Mutations in a minibinder against a cyclophilin TM1367-like domain

The target is a cyclophilin TM1367-like domain-containing protein from the TACK group.

Target sequence: MPYRVELEFSGGVRAVCVLGDVDELEKLVEKSPFKSEANRWGEEIYFELPVKLGLKGERTLMEVGEVAYWPEGNSLCLFFGPTPMSKGDKPVAYSDVKPLGRVVEGLEKLGKVKDGEEITIRVMKT

Starting binder sequence: LVELIRRILEAFEEAAGPLVQRLQAYRRENGNEEEEEIFSEIVSLLHRIRRFLKRILRALEAAQ

Structure prediction before any mutation:
């Protein structure tokens, strides 16, 4: 996975994501580091990006630990369990998202992140 | 005022979810590029309203 995303939430949680080789992600490297605000939606955290990636959404059914781009919110989404749209134990996005990768560190602590926490985001190519 | 905004946000979430699900089902079944931008704008607007209400609520709660 050629992109690494490091997230530091103001409440003390830290998480790391690895993302696939998607050319549009270079835009995030160019903006790194940047800050955003955590949006909590069930067992999903998402935050707005400082630049539009131009990627189309593909599906709403996700797996625990997946990271995706949500075009309508211009956001990166971290799925760690059921959302309000889930019918079972798998996460379901609000609308179609583009899968990009997975959370590799801190997945089990994301449930402690509160809505509205400041996030410092660092994105780098590996 | 905090309680009123909280109730508005809850009502908004309850109404918006089923609407978005119906729009997504229609989008997938029809594949109409002409309507794609309209669907995306509707969902984007619903998200921005939700975010705005959440920010207002947090600001009001902090003032207590």
């Amino acid at each position: 996975m050629p992109y690494r995303v490091e997230l530091e939430f103001s409440g003390g949680v830290r998480a790391v994501c690895v993302l696939g080789d998607v050319d549009e992600l270079e835009k995030l490297v160019e903006k790194s580091p940047f800050k955003s605000e955590a949006n909590r939606w069930g067992e999903e955290i998402y935050f707005e990006l400082p630049v539009k990636l131009g990627l189309k959404g593909e599906r709403t059914l996700m797996e625990v630990g997946e990271v995706a781009y949500w075009p309508e919110g211009n956001s990166l989404c971290l799925f760690f369990g059921p959302t309000p749209m889930s019918k079972g134990d798998k996460p379901v996005a609000y609308s179609d998202v583009k899968p990009l990768g997975r959370v590799v560190e801190g997945l089990e602590k994301l449930g402690k992140v509160k809505d509205g926490e400041e996030i410092t985001i660092r994105v780098m190519k590996t | 005022l905090v309680e009123l905004i909280r109730r508005i946000l809850e009502a908004f979430e309850e109404a918006a979810g089923p609407l978005v699900q119906r729009l997504q089902a229609y989008r997938r079944e029809n594949g109409n590029e002409e309507e794609e931008e309209i669907f995306s704008e509707i969902v984007s607007l619903l998200h921005r309203i939700r975010r705005f209400l959440k920010r207002i609520l947090r600001a009001l709660e902090a003032a207590q």

All structures and binding effects described here are computational predictions, not experimental measurements.

1. For this binder, G17→A is predicted to be binding-neutral. Glycine at this position in the first helix only grazes the target's M85, whereas alanine rests against it. Binder R50 and R58 also gain contacts with the target's Y94 and D115, respectively. These additions bring no clear benefit, and the starting design remains the parent sequence.

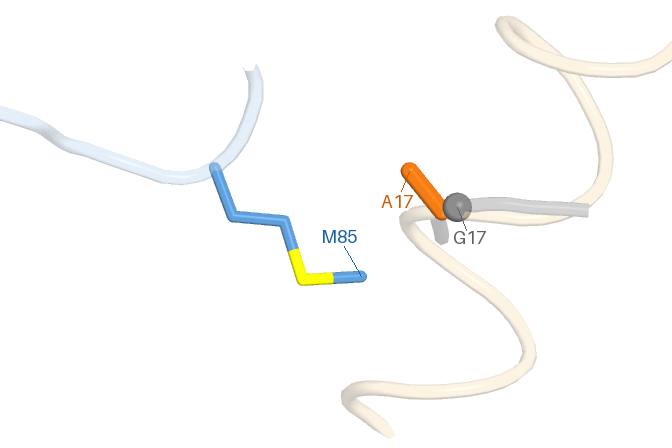
G17→A beside the target's M85, with the old side chain in gray, the new one in orange and target residues in blue. Here and below, any dashes link polar atoms that lie close in one sampled model; the description keeps to bonds found in a majority of the models.

2. Following P18→A, the modelled complex shows essentially unchanged binding. Alanine generally suits a helix better than proline, but neither makes lasting contact with the target from this position in the first helix. The mutation is not kept.

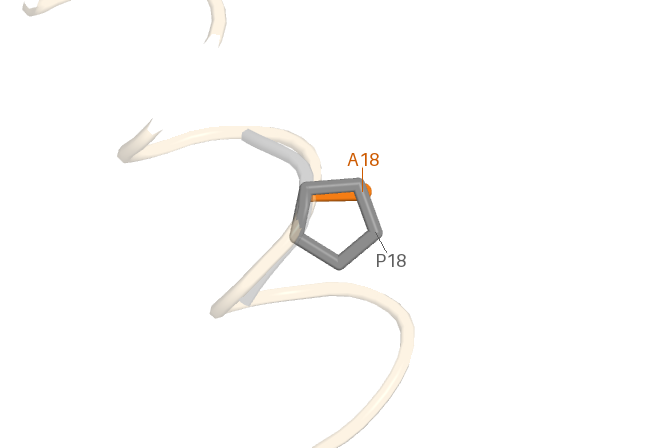
P18→A, with no target residue near enough to be drawn.

3. Taken alone, the A16→V variant is predicted to bind the target less tightly than the parent sequence. Both side chains merely brush the target's Y94 from the first helix, so the contacts do not explain the loss. The larger residue may fit poorly here, and alanine stays.

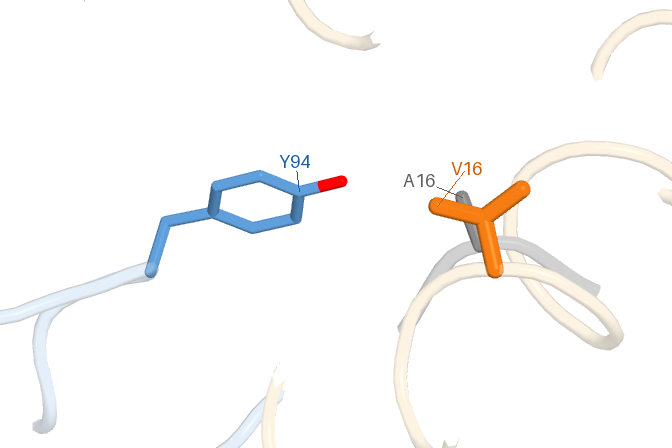
A16→V near the target's Y94.

4. The G17→I variant should, by prediction, bind the target more tightly than the parent sequence. Where glycine scarcely reaches the target's M85, isoleucine lies against both M85 and P84, and binder E13 gains a hydrogen bond to the target's W41. The proline and methionine offer a nonpolar loop surface, which isoleucine plausibly covers better than glycine or alanine can. This variant becomes the parent sequence.

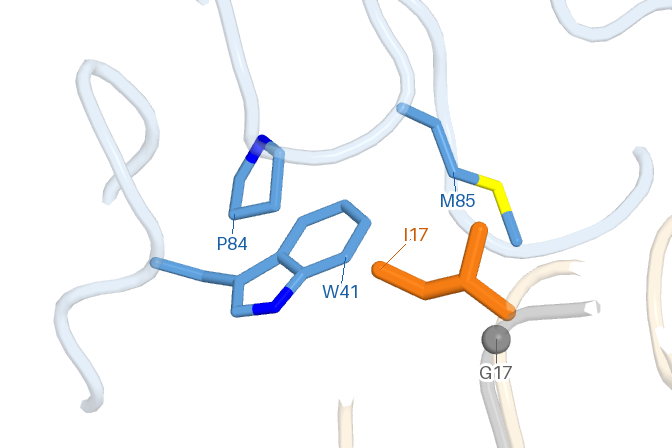
G17→I with the target's W41, P84 and M85.

5. In this binder, R50→F is computed to be binding-neutral. The arginine, in the second helix, leans on the target's W41 and forms a hydrogen bond with its Y46. Phenylalanine keeps the W41 contact but cannot make that bond, which suggests that the bond is dispensable. Arginine is retained.

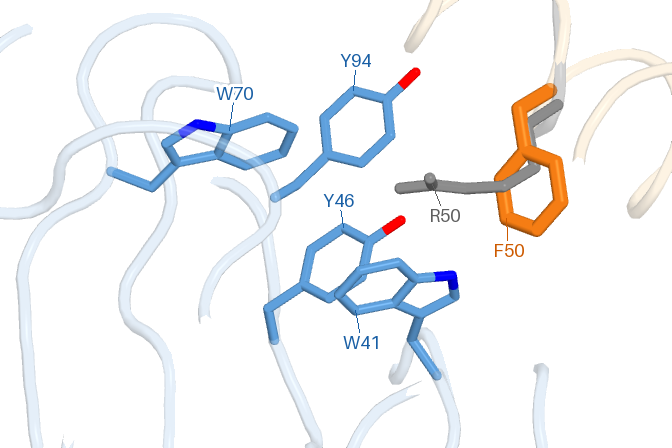
R50→F among the target's W41, Y46, W70 and Y94.

6. After R50→Y, the complex shows about the same predicted binding. Tyrosine also sits against the target's W41, and despite its hydroxyl group it does not reproduce arginine's hydrogen bond to Y46. Binder E13 picks up a contact with the target's P84, but the parent sequence is not bettered and stays as it is.

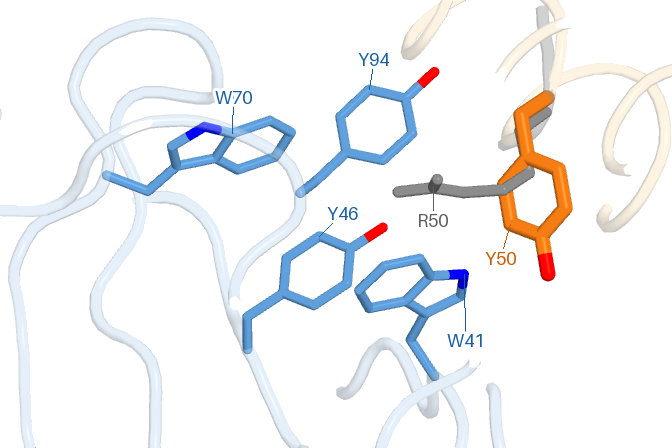
R50→Y among the target's W41, Y46, W70 and Y94.

7. On its own, R27→D is expected to make the binder hold the target far less tightly than the parent sequence does. The arginine, in the first helix, forms a salt bridge with the target's E72. The variant yields no reliable model of the complex, so its contacts cannot be described. A likely cause is that aspartate removes the bridge and brings negative charge toward an acidic surface. The mutation is discarded.

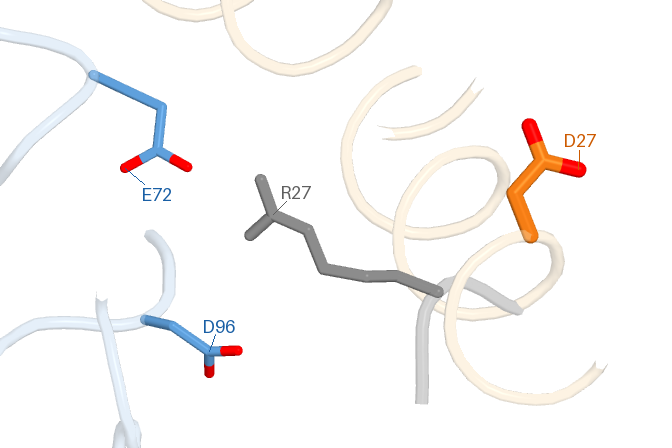
R27→D with the target's E72 and D96.

8. The S44→K variant should bind the target less tightly than the parent sequence, according to the prediction. From the second helix, serine forms a hydrogen bond to the backbone of the target's E72. Lysine lies against E72 without that bond and, despite its opposite charge, makes no salt bridge. A short hydrogen-bonding side chain seems to suit this spot better, and serine stays.

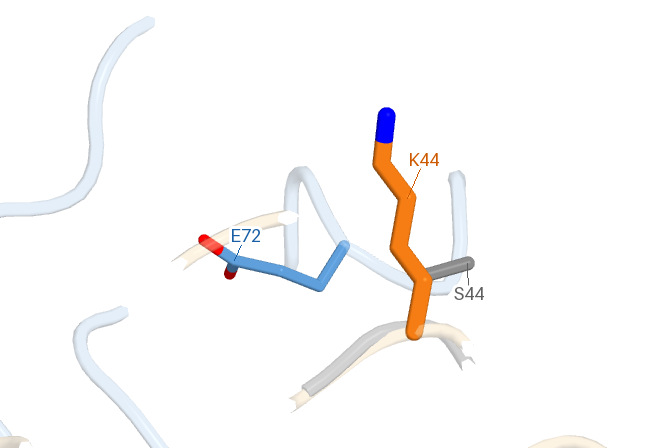
S44→K beside the target's E72.

9. For this binder, L46→F is modelled as binding-neutral. Leucine in the second helix makes only glancing contact with the target's Y94, and the aromatic ring does no more. The position appears peripheral to the interface, and the mutation is not carried forward.

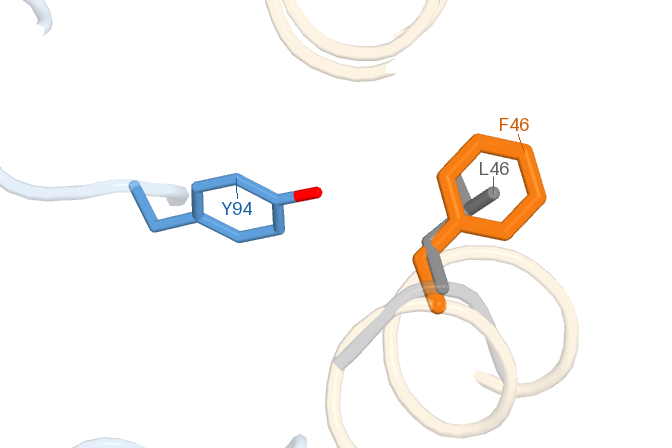
L46→F near the target's Y94.

10. Following R50→Q, the complex shows little change in predicted binding. Glutamine lacks arginine's hydrogen bond to the target's Y46 and only skims W41. Neither positive charge nor close contact with W41 therefore seems essential at this position. The parent sequence is unchanged.

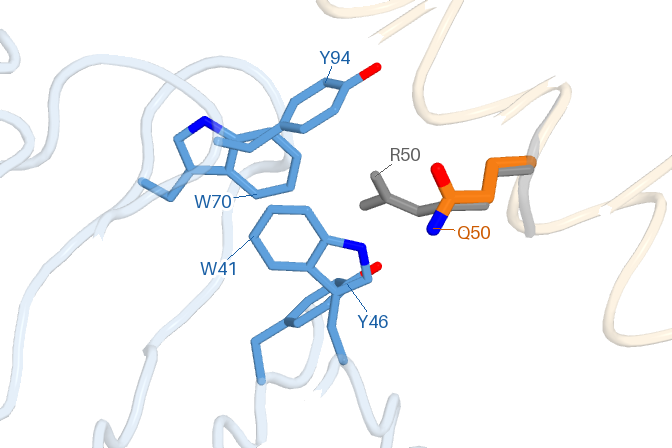
R50→Q among the target's W41, Y46, W70 and Y94.

11. Taken alone, the I17→F variant is predicted to bind the target much less tightly than the parent sequence. Phenylalanine keeps isoleucine's contacts with the target's P84 and M85 and also reaches W41 and Y94, but binder E13 loses its hydrogen bond to W41. Touching more of the target is no advantage here, perhaps because the rigid ring crowds a space that isoleucine fills comfortably. Isoleucine is kept.

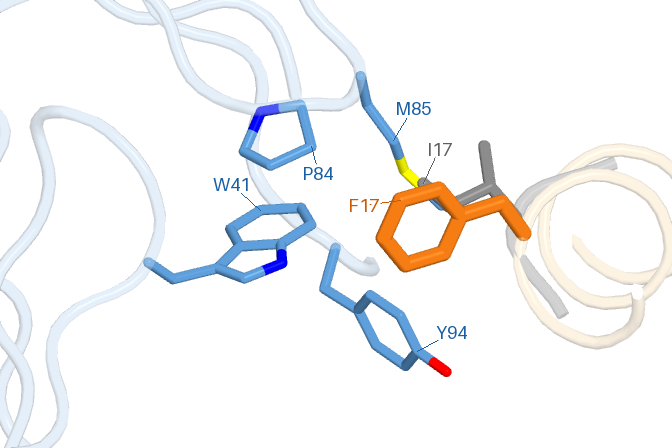
I17→F with the target's W41, P84, M85 and Y94.

12. The H47→F variant is expected to bind the target far more weakly than the parent sequence. Histidine, in the second helix, nestles against the target's Y46 and W70 and forms a hydrogen bond with Y46. Phenylalanine meets both rings and G73 as well, but has no polar group for the bond, and binder R55 loses its salt bridge to the target's E37. Despite its aromatic lining, the site may need a smaller, polar occupant. The mutation is dropped.

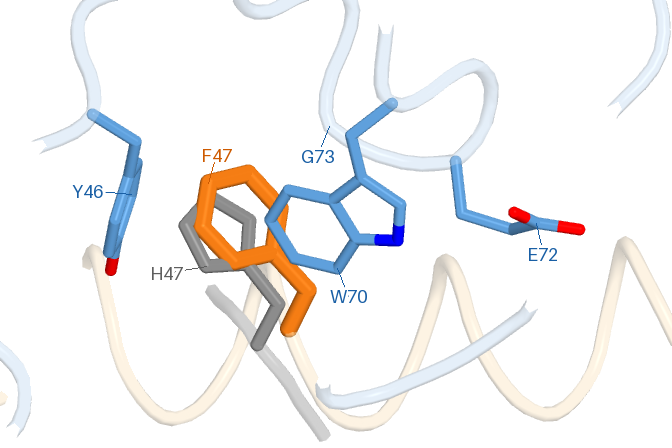
H47→F with the target's Y46, W70, E72 and G73.

13. In this binder, E13→D is predicted to hinder binding. Glutamate extends from the first helix to form a hydrogen bond with the target's W41, whereas aspartate has no persistent contact with the target. Binder R50 also loses its hold on the target's W41 and Y46. The charge is unchanged, so the shorter reach is the probable cause, and glutamate remains.

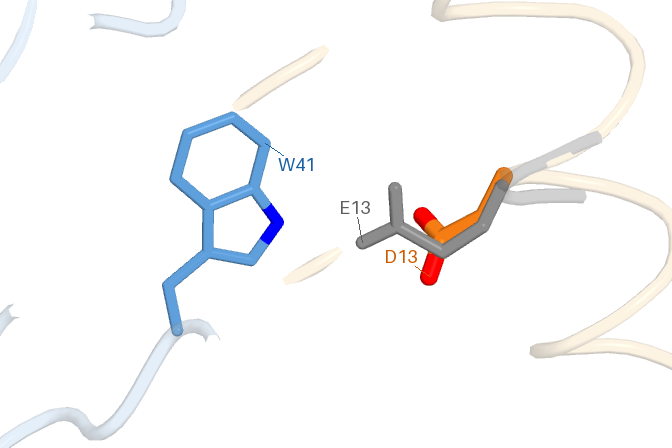
E13→D near the target's W41.

14. Following A16→I, the modelled complex shows impaired binding. Isoleucine makes fuller contact with the target's Y94 than alanine does, but binder H47 and R50 both lose their hydrogen bonds to the target's Y46. Together with the valine result, this suggests that a larger, β-branched residue here disturbs the fit. Alanine again stays.

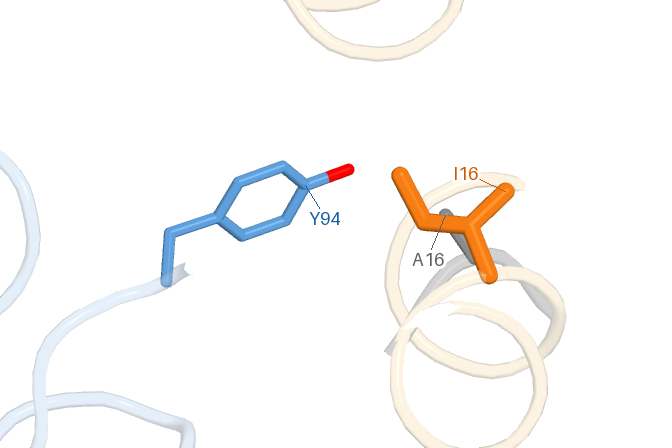
A16→I beside the target's Y94.

15. By itself, R50→K is computed to give looser binding than the parent sequence. Lysine preserves the charge but only brushes the target's W41 and Y46, without arginine's hydrogen bond. Glutamine gives up much the same contacts at no evident cost, so these losses do not explain the difference. Arginine is retained.

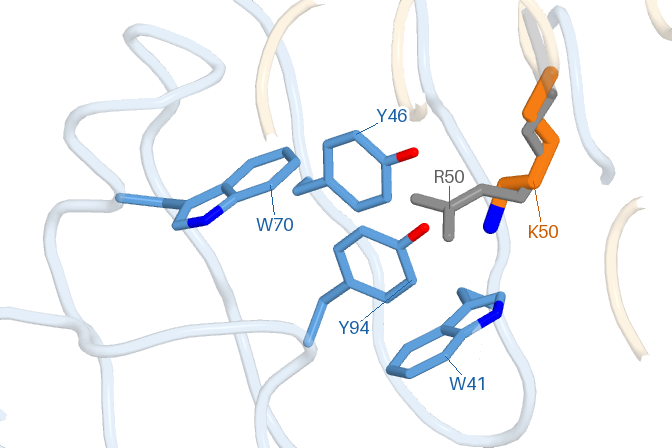
R50→K among the target's W41, Y46, W70 and Y94.

16. The H47→D variant should, by prediction, bind the target more tightly than the parent sequence. Like histidine, aspartate forms a hydrogen bond with the target's Y46 and sits against Y46 and W70, so the contacts alone do not account for the gain. A compact carboxylate may accept the bond from the tyrosine more strongly, or fit the site more easily. The mutation joins G17→I in the new parent sequence.

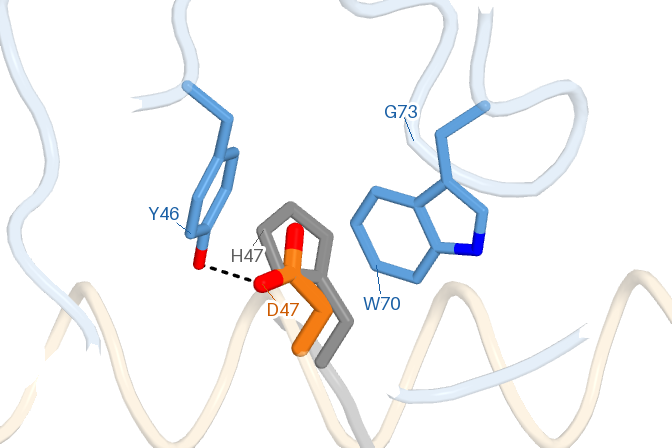
H47→D with the target's Y46, W70 and G73.

17. For this binder, D47→E is predicted to hinder binding severely. Glutamate keeps the hydrogen bond to the target's Y46 and the contacts with Y46 and W70, but other binder residues shift. R51 leaves the target's N39 and gains a hydrogen bond to S75, K54 loses its bond to the backbone of the target's R40, and E36 is no longer close to the target's like-charged E72. The extra methylene may push the second helix out of its preferred position. Aspartate is kept.

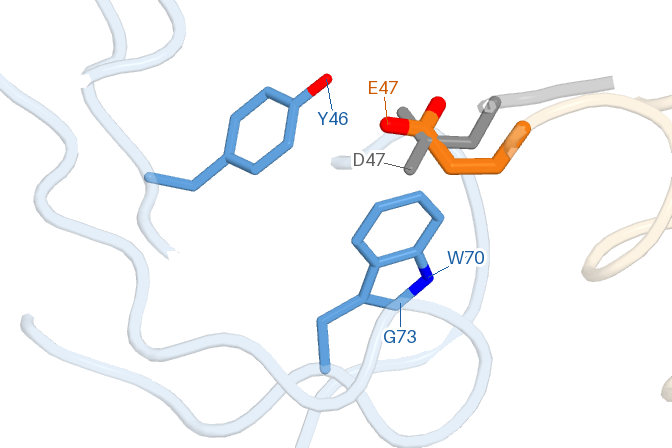
D47→E with the target's Y46, W70 and G73.

The best design overall carries G17→I/H47→D. It is predicted to bind far better than the starting design, and its interface is modelled with confidence.

Final binder sequence: LVELIRRILEAFEEAAIPLVQRLQAYRRENGNEEEEEIFSEIVSLLDRIRRFLKRILRALEAAQ

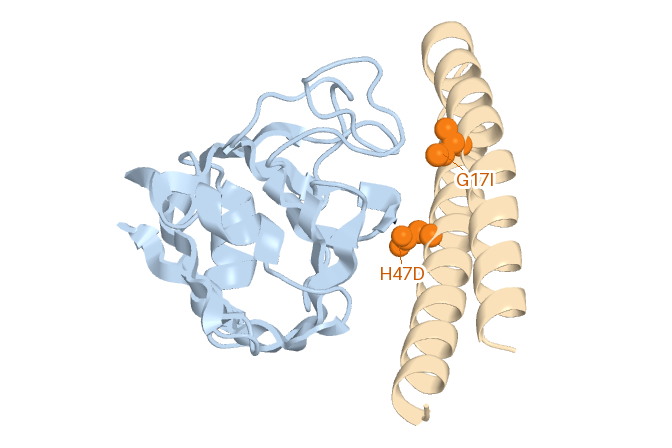
The final complex, with the target in pale blue, the binder in pale orange and the side chains that differ from the start as orange spheres.

On the binder's first helix, the predictions favor a medium-sized aliphatic residue at position 17, where isoleucine covers the target's P84 and M85. They also favor glutamate at 13, long enough to reach the target's W41, and a small residue at 16. Arginine at 27 pairs with the target's E72. Binder V20, Q21, Q24 and R28 extend the modelled interface across the target's M85, Y94, S95 and D96, although no round tests them.

On the second helix, the predictions favor short polar side chains: aspartate at 47, against the target's Y46 and W70, and serine at 44, bonded to the backbone of its E72. Position 50 is more permissive, accepting arginine, phenylalanine, tyrosine or glutamine. Among the untested residues, binder S40 and V43 also meet the target's E72, while R51, K54, R55 and R58 supply positive charge to its acidic E48, E37 and D115.

The substitutions to avoid, on these predictions, are phenylalanine at 17, phenylalanine or glutamate at 47, valine or isoleucine at 16, aspartate at 13 or 27, and lysine at 44 or 50. Matching side-chain length and chemistry to each site appears to matter more on this target than simply adding contact.